How does a small protein hold on to a helix whose greasy side chains are strung out along its length, with charged and polar groups in between? That is the problem posed by this site on tektin from Digenea, where a binder has to cover leucines and isoleucines while accommodating their water-loving neighbours.

Target sequence: MRLLREIGELQESIDQLIQQLNNTQIIHQDLLNNKSRLEMDLSIKTNSIYIDREKCLGLRKTFPMNPSLIAPV

Starting binder, 84 residues: SRRPRRAVRRFLRKARRIARKARRAGRKLRRADEAGSDDLDELQELIEEYEEVADEAADAIEENIELQPEGTRLLARARRRANN

Predicted complex (target, then binder):
């Protein structure tokens, strides 16, 4: 019957929308996760440049081998 | 009514395009990792690519959510007519 066929086709369309929503949500989360990892990698590399400059300058200007900090016992 | 089927086909094509773009971005990430890249401009460009595809995915998710109530309404109407 035409009406039973229409019901079946509408149900199939709804099922496809639900399935593709789930798939696209997974892809979206994976994209955000990878973006976050890249942002952290960029931050680390930027900090490594800064730290390397401080170590070179610090080694040339640092205190004696036994610095006077807070007195031990 | 055939309107929901056309909307579903359009959405499926968009979803497949998004998946292809996501795989391409993933391949670029793997190549950069294997090369040990410390090119900050390359990393920034890849971050922007991930953001662009993520925005497309978010838009597609919203579009899918907007389509579901119409399909559900049409299904309920067809079922009521079949019971008469």
């Amino acid at each position: 019957m035409r009406l039973l066929r229409e019901i079946g086709e509408l149900q199939e369309s709804i099922d496809q929308l639900i399935q593709q929503l789930n798939n696209t949500q997974i892809i979206h989360q994976d994209l955000l996760n990878n973006k976050s990892r890249l942002e952290m990698d960029l931050s680390i590399k930027t900090n490594s440049i800064y730290i390397d400059r401080e170590k070179c300058l610090g080694l040339r200007k640092t205190f004696p081998m036994n610095p006077s900090l807070i007195a031990p016992v | 009514s055939r309107r929901p089927r056309r909307a579903v086909r359009r959405f499926l094509r968009k979803a497949r395009r998004i998946a292809r773009k996501a795989r391409r971005a993933g391949r670029k990430l793997r190549r950069a990792d294997e090369a040990g890249s410390d090119d900050l401009d390359e990393l920034q460009e890849l971050i922007e690519e991930y953001e662009e595809v993520a925005d497309e995915a978010a838009d597609a998710i919203e579009e899918n959510i907007e389509l579901q109530p119409e399909g559900t309404r049409l299904l309920a109407r067809a079922r009521r007519r079949a019971n008469n």

The minibinder meets the target with two helices, the second supplying most of the contacts. Every structure and binding outcome here is a computer prediction, with nothing measured at the bench. Each mutant is compared with the parent sequence, meaning the best design so far, and only improvements are carried forward.

Q: Does L43A weaken or strengthen the binder's grip?

A: It greatly weakens the predicted grip. In the binder's second helix, L43 rests against target L42 and K45. With alanine there, no reliable complex emerges, which suggests that a methyl group is too short to do leucine's job.

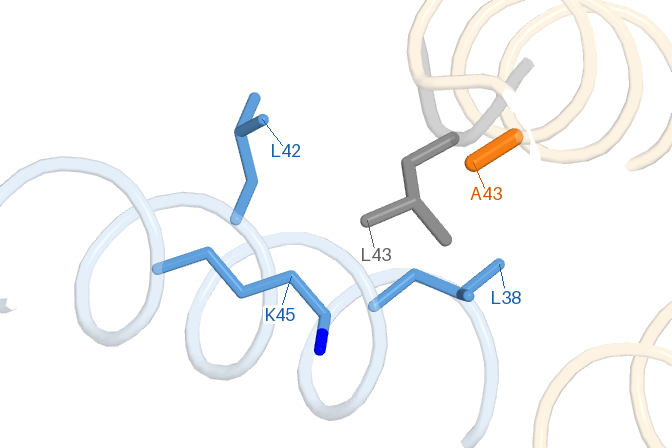
L43A on the parent's pose, with the old side chain gray, the new one orange, and target L38, L42 and K45 blue. In every panel, a dashed line is a polar contact in that particular model; the text follows the consensus of the predictions, so the two can differ.

Q: Is L40V an improvement or a regression in binding?

A: A large predicted regression. Binder L40, near the start of the second helix, touches target L42, K45 and I49. The mutant has no dependable placement, perhaps because valine has less reach and is less comfortable in a helix.

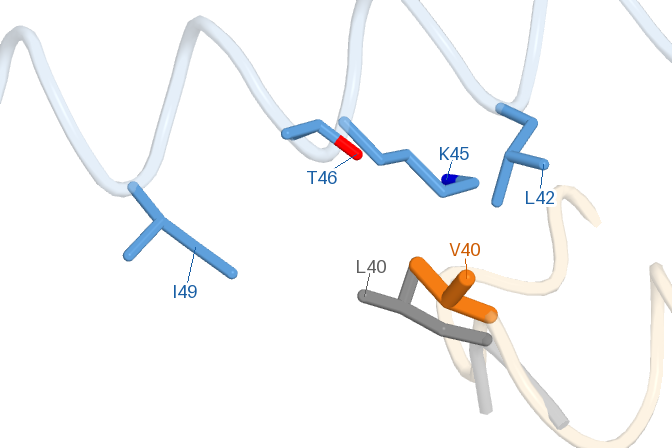
L40V on the parent's pose, beside target L42, K45, T46 and I49.

Q: What does R81L do to affinity?

A: It sharply lowers the computed affinity. At the far end of the second helix, R81 lies against target L3. Leucine looks like a natural partner for that residue, yet the docking becomes uncertain, and the old contact does not explain why.

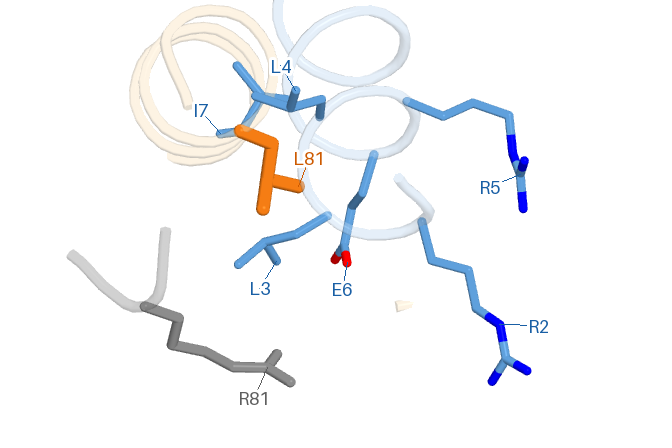
R81L on the parent's pose, with target R2 through I7.

Q: Is V8Y predicted to improve on the parent sequence?

A: No, it is a big step backward. V8, in the binder's first helix, nestles against target S13 and L17. Tyrosine may be too bulky for that space, and the mutant finds no convincing fit.

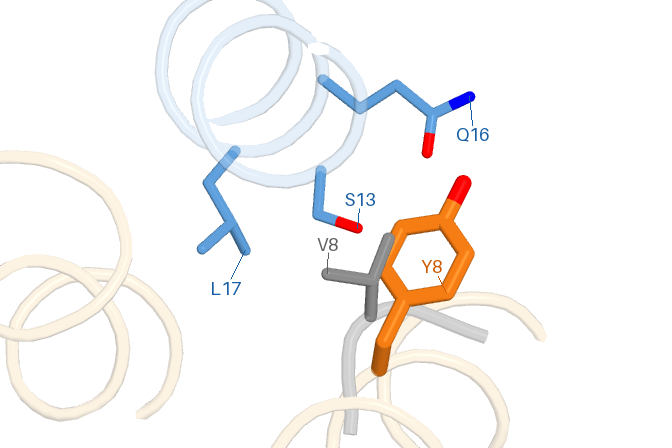
V8Y on the parent's pose, near target S13, Q16 and L17.

Q: Does L40Y loosen or tighten the binder's hold?

A: It loosens the modelled hold considerably. Tyrosine keeps target L42 but gives up K45 and I49. Elsewhere, binder V8 leaves target S13, and binder E51 loses its salt bridge to target K35. Since both valine and tyrosine fare badly, this position seems to need leucine's particular shape.

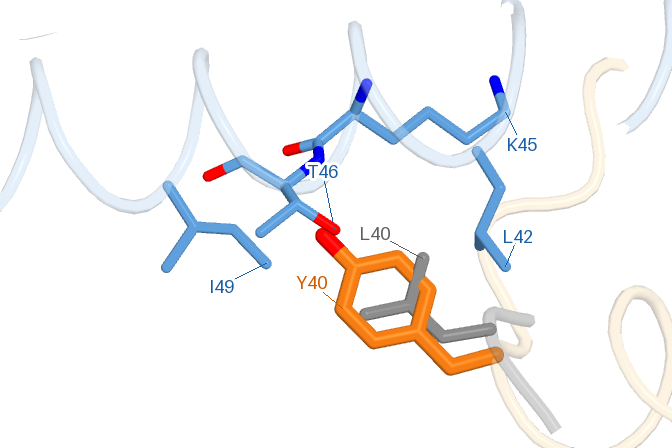
L40Y with target L42, K45, T46 and I49.

Q: Are T72F and L75V together an improvement or a regression?

A: A regression in predicted binding. In the second helix, F72 settles onto target I14, which threonine only grazes. V75 keeps target L10 and I14 but drops I7 and Q11, and binder L74 slips off L10. The lost packing may outweigh the gain, though neither mutation is tested alone.

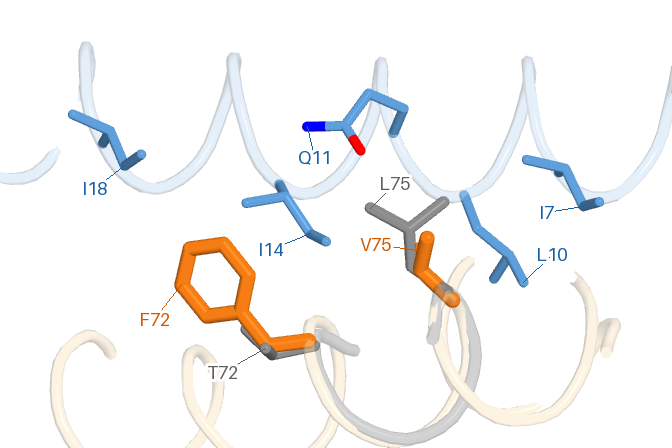
T72F and L75V with target I7, L10, Q11, I14 and I18.

Q: How does N64K affect affinity?

A: Predicted affinity falls steeply. Midway along the second helix, N64 forms a hydrogen bond to the backbone of target L17. Lysine still touches L17 and L21 but lacks that bond, which may help align the helices. Binder I65 and L75 also lose target L21 and L10, respectively, and the binder's E51 salt bridge breaks.

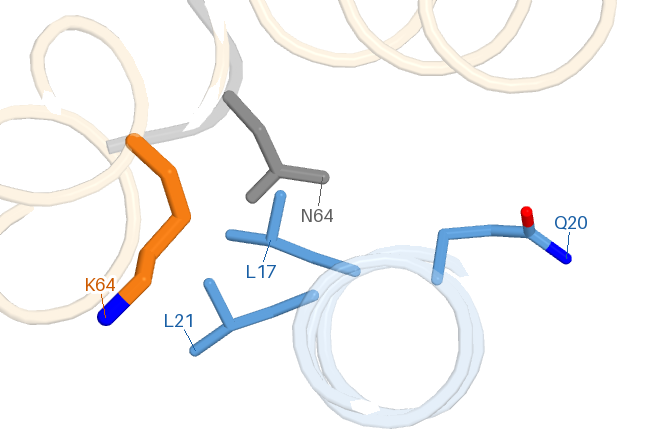
N64K with target L17, Q20 and L21.

Q: Is A22I expected to bind better than the parent sequence?

A: No, far worse. A22, in the first helix, sits against target L31, and the mutant cannot be placed with confidence. A bulky, branched side chain may crowd this close approach.

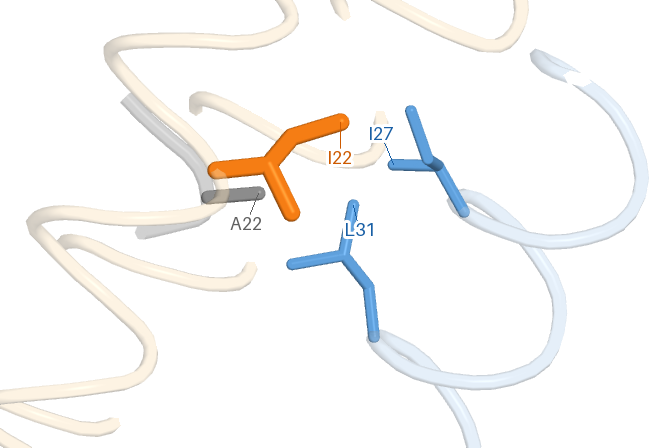
A22I on the parent's pose, near target I27 and L31.

Q: Does R5N weaken or strengthen the grip?

A: Neither, the predicted grip is essentially unchanged. Early in the first helix, a salt bridge to target E9 gives way to a hydrogen bond to target S13, while binder L43 loses touch with target K45. One polar contact may compensate for the other. The parent sequence keeps arginine.

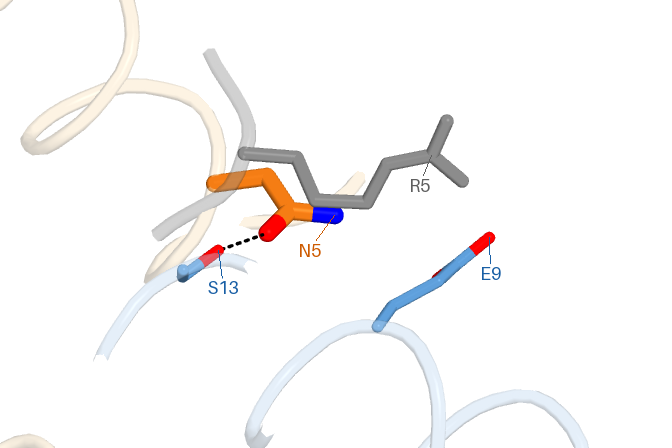
R5N with target E9 and S13.

Q: Is A54G with Q68F an improvement or a regression?

A: A severe regression in computed binding. In the parent's second helix, A54 meets target L31 and Q68 meets target L17. The mutant has no trustworthy pose. Glycine removes a packing methyl and tends to loosen helices, while phenylalanine adds bulk, so either could be responsible.

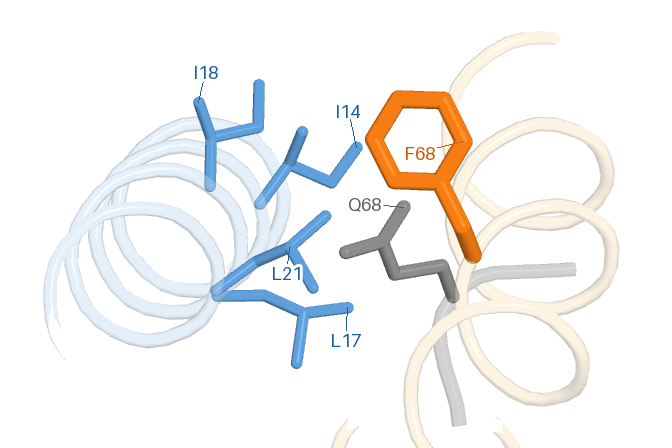
Q68F with target I14, L17, I18 and L21.

Q: What do L40V and I47M together do to affinity?

A: They lower the expected affinity dramatically. Binder I47 normally fits among target K35, L38, E39 and L42, next to the patch that binder L40 covers. The docking is again unresolved, but L40V does that alone, so we learn little about methionine.

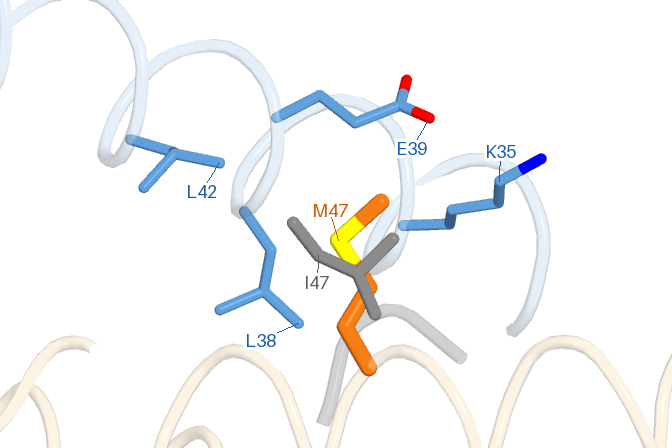
I47M on the parent's pose, among target K35, L38, E39 and L42.

Q: Is L40I with A78W a predicted improvement?

A: No, a step backward. I40 holds target L42 and K45 but misses I49. Late in the second helix, W78 extends alanine's contact with target I7 to L3, E6 and L10. Binder Q44 gains target L42 and binder Y50 hydrogen-bonds to target N34, while the binder's E51 salt bridge goes. Replacing L40 may again be the cost, though the effects cannot be separated.

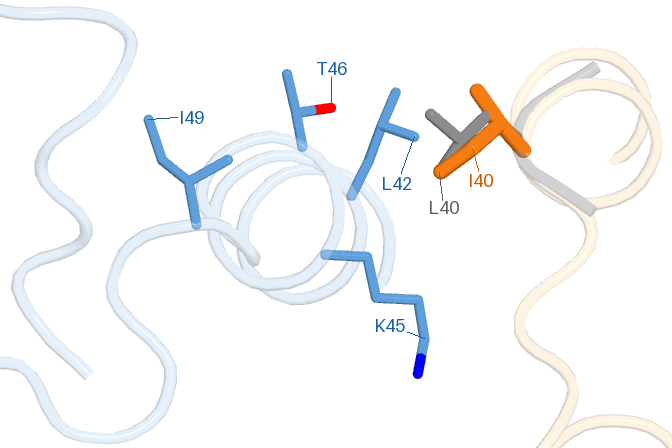
L40I with target L42, K45, T46 and I49.

Q: Does Y50N loosen or tighten the hold?

A: It tightens the predicted hold, and Y50N joins the parent sequence. In the second helix, tyrosine spreads over target L31, N34, K35 and L38. Asparagine keeps L31 and forms a hydrogen bond to N34, so a compact amide may suit this partly polar patch better than a large ring.

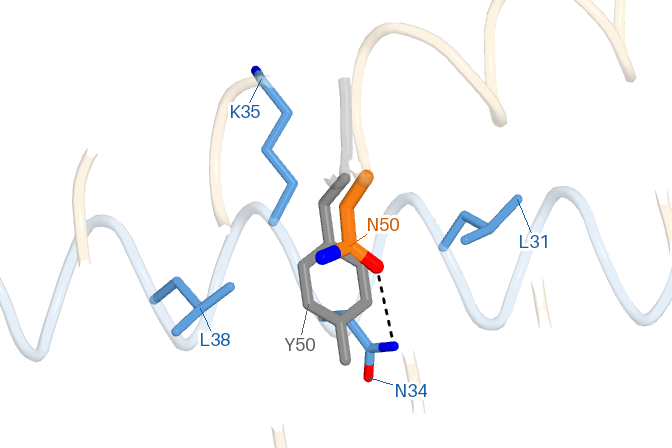
Y50N with target L31, N34, K35 and L38.

Q: Is I47V with E51R an improvement or a regression?

A: A major predicted regression, with no well-defined complex. Valine trims the side chain that fits between target L38 and L42, while arginine puts a positive charge beside target K35, the neighbour of binder E51. Lost packing, repulsion or both could be to blame.

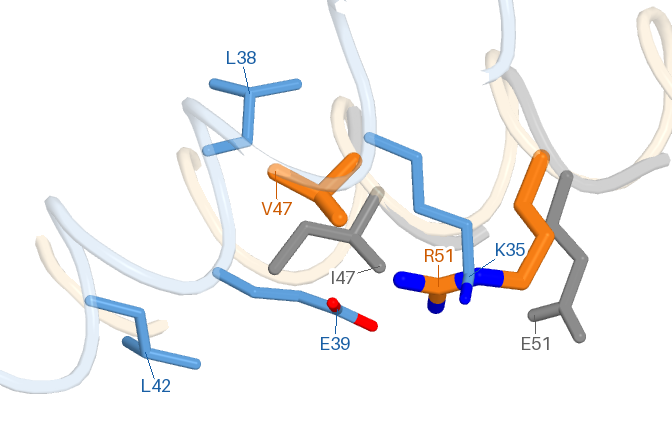
I47V and E51R on the parent's pose, with target K35, L38, E39 and L42.

Q: What does R31K do to affinity?

A: Nothing meaningful, as modelled affinity holds steady. Neither side chain makes a lasting target contact from this first-helix position, and both are positive. The mutation is not kept.

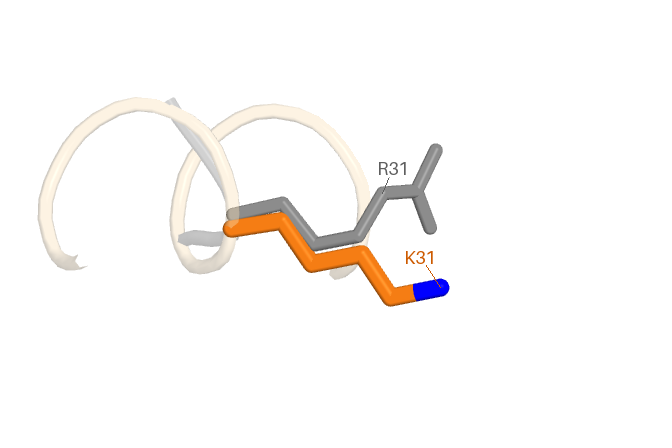
R31K, with no target residue close enough to draw.

Q: Is L46I predicted to improve binding?

A: No, it is a setback. Both isomers touch target L38 from the second helix, so the contacts offer no explanation. Isoleucine's branch near the backbone may fit less well.

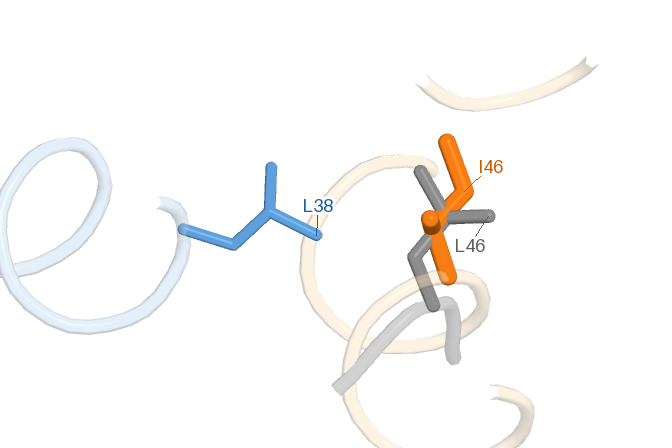
L46I with target L38.

Q: Does A82V weaken or strengthen the grip?

A: Neither, the computed grip stays about the same. Near the binder's C terminus, valine keeps target L3 and adds L4 and I7. Extra contact at this edge apparently buys little, and alanine stays.

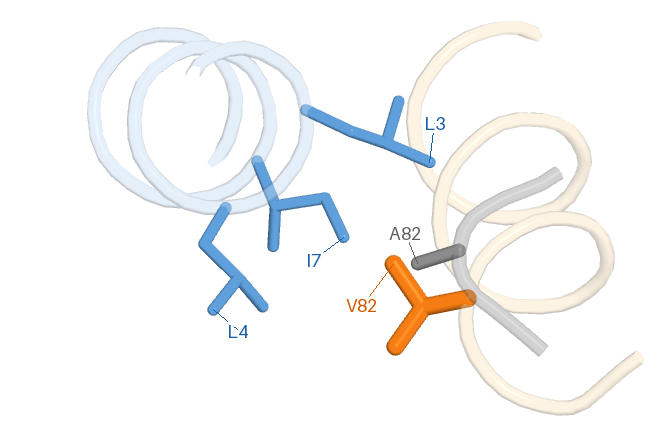
A82V with target L3, L4 and I7.

Q: Is A22D with L46F an improvement or a regression?

A: A predicted improvement, and both enter the parent sequence. D22 trades alanine's packing against target L31 for a hydrogen bond to target T24, while F46 only brushes leucine's old partner, target L38.

The first helix appears to slide. Binder V8 moves from target L17 to E6 and L10, binder L29 leaves target N34, and binder R5 abandons target E9 to sit near the like-charged target R2. The new alignment may explain the gain, but neither mutation can claim it alone.

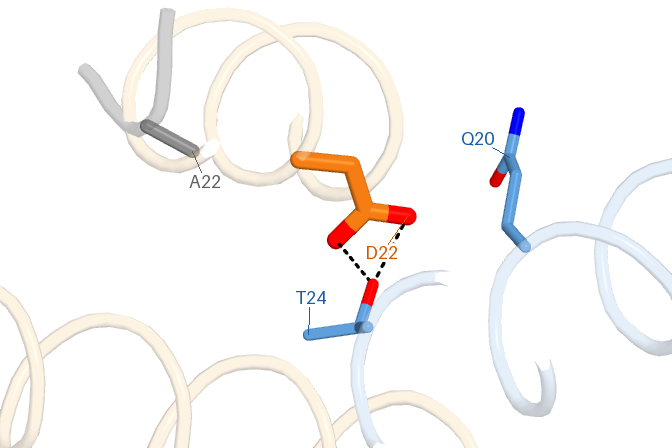
A22D with target Q20 and T24, the earlier binder laid onto the mutant's pose.

Q: How does L12F affect affinity?

A: Predicted affinity hardly moves, so leucine stays. From the first helix, L12 skims target E9 and S13, whereas phenylalanine presses on both and on L10. Binder D33 gains a backbone hydrogen bond with target R37, but binder V8 and A15 lose target L10 and L17, respectively. The changes plausibly cancel.

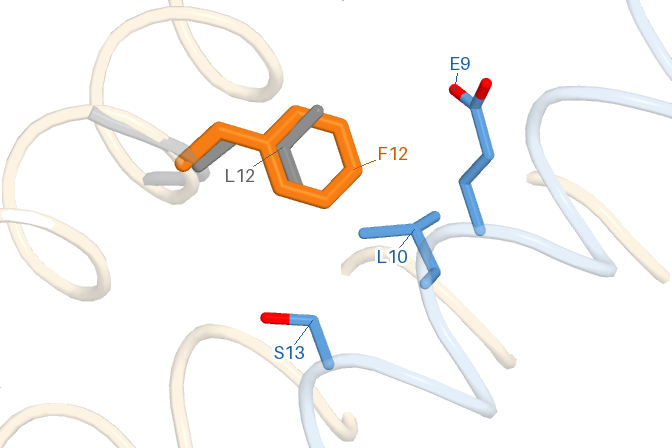
L12F with target E9, L10 and S13.

The best design overall carries A22D, L46F and Y50N. It has a confidently modelled interface and is predicted to bind better than the starting binder.

Final sequence: SRRPRRAVRRFLRKARRIARKDRRAGRKLRRADEAGSDDLDELQEFIEENEEVADEAADAIEENIELQPEGTRLLARARRRANN

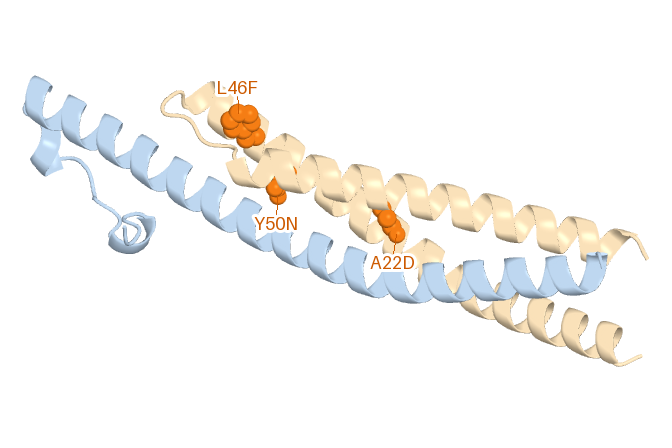
The final complex, with the target pale blue, the binder pale orange, and the A22D, L46F and Y50N side chains as orange spheres.

So what does this target want? The predictions favor a long, closely fitted strip on the binder's second helix. That means leucines at 40 and 43 against the patch around target L42, and probably isoleucine at 47. Binder A54, I61 and L75 continue the nonpolar strip, though none is tested alone. Asparagine is preferred to lysine at 64, where it bonds to the target backbone, and arginine to leucine at 81.

The predictions also favor small polar side chains near the target's polar groups. Binder N50 helps, although its bond to target N34 is absent from the final model, where it lies against L31 and K35. Binder D22, accompanied by F46, pairs with target T24, and binder E51 offers target K35 an opposite charge.

The changes to avoid are shortening or reshaping the key leucines, isoleucine at 22 or 46, and tyrosine at 8. On this helix, touching more of the target is no guarantee of better predicted binding.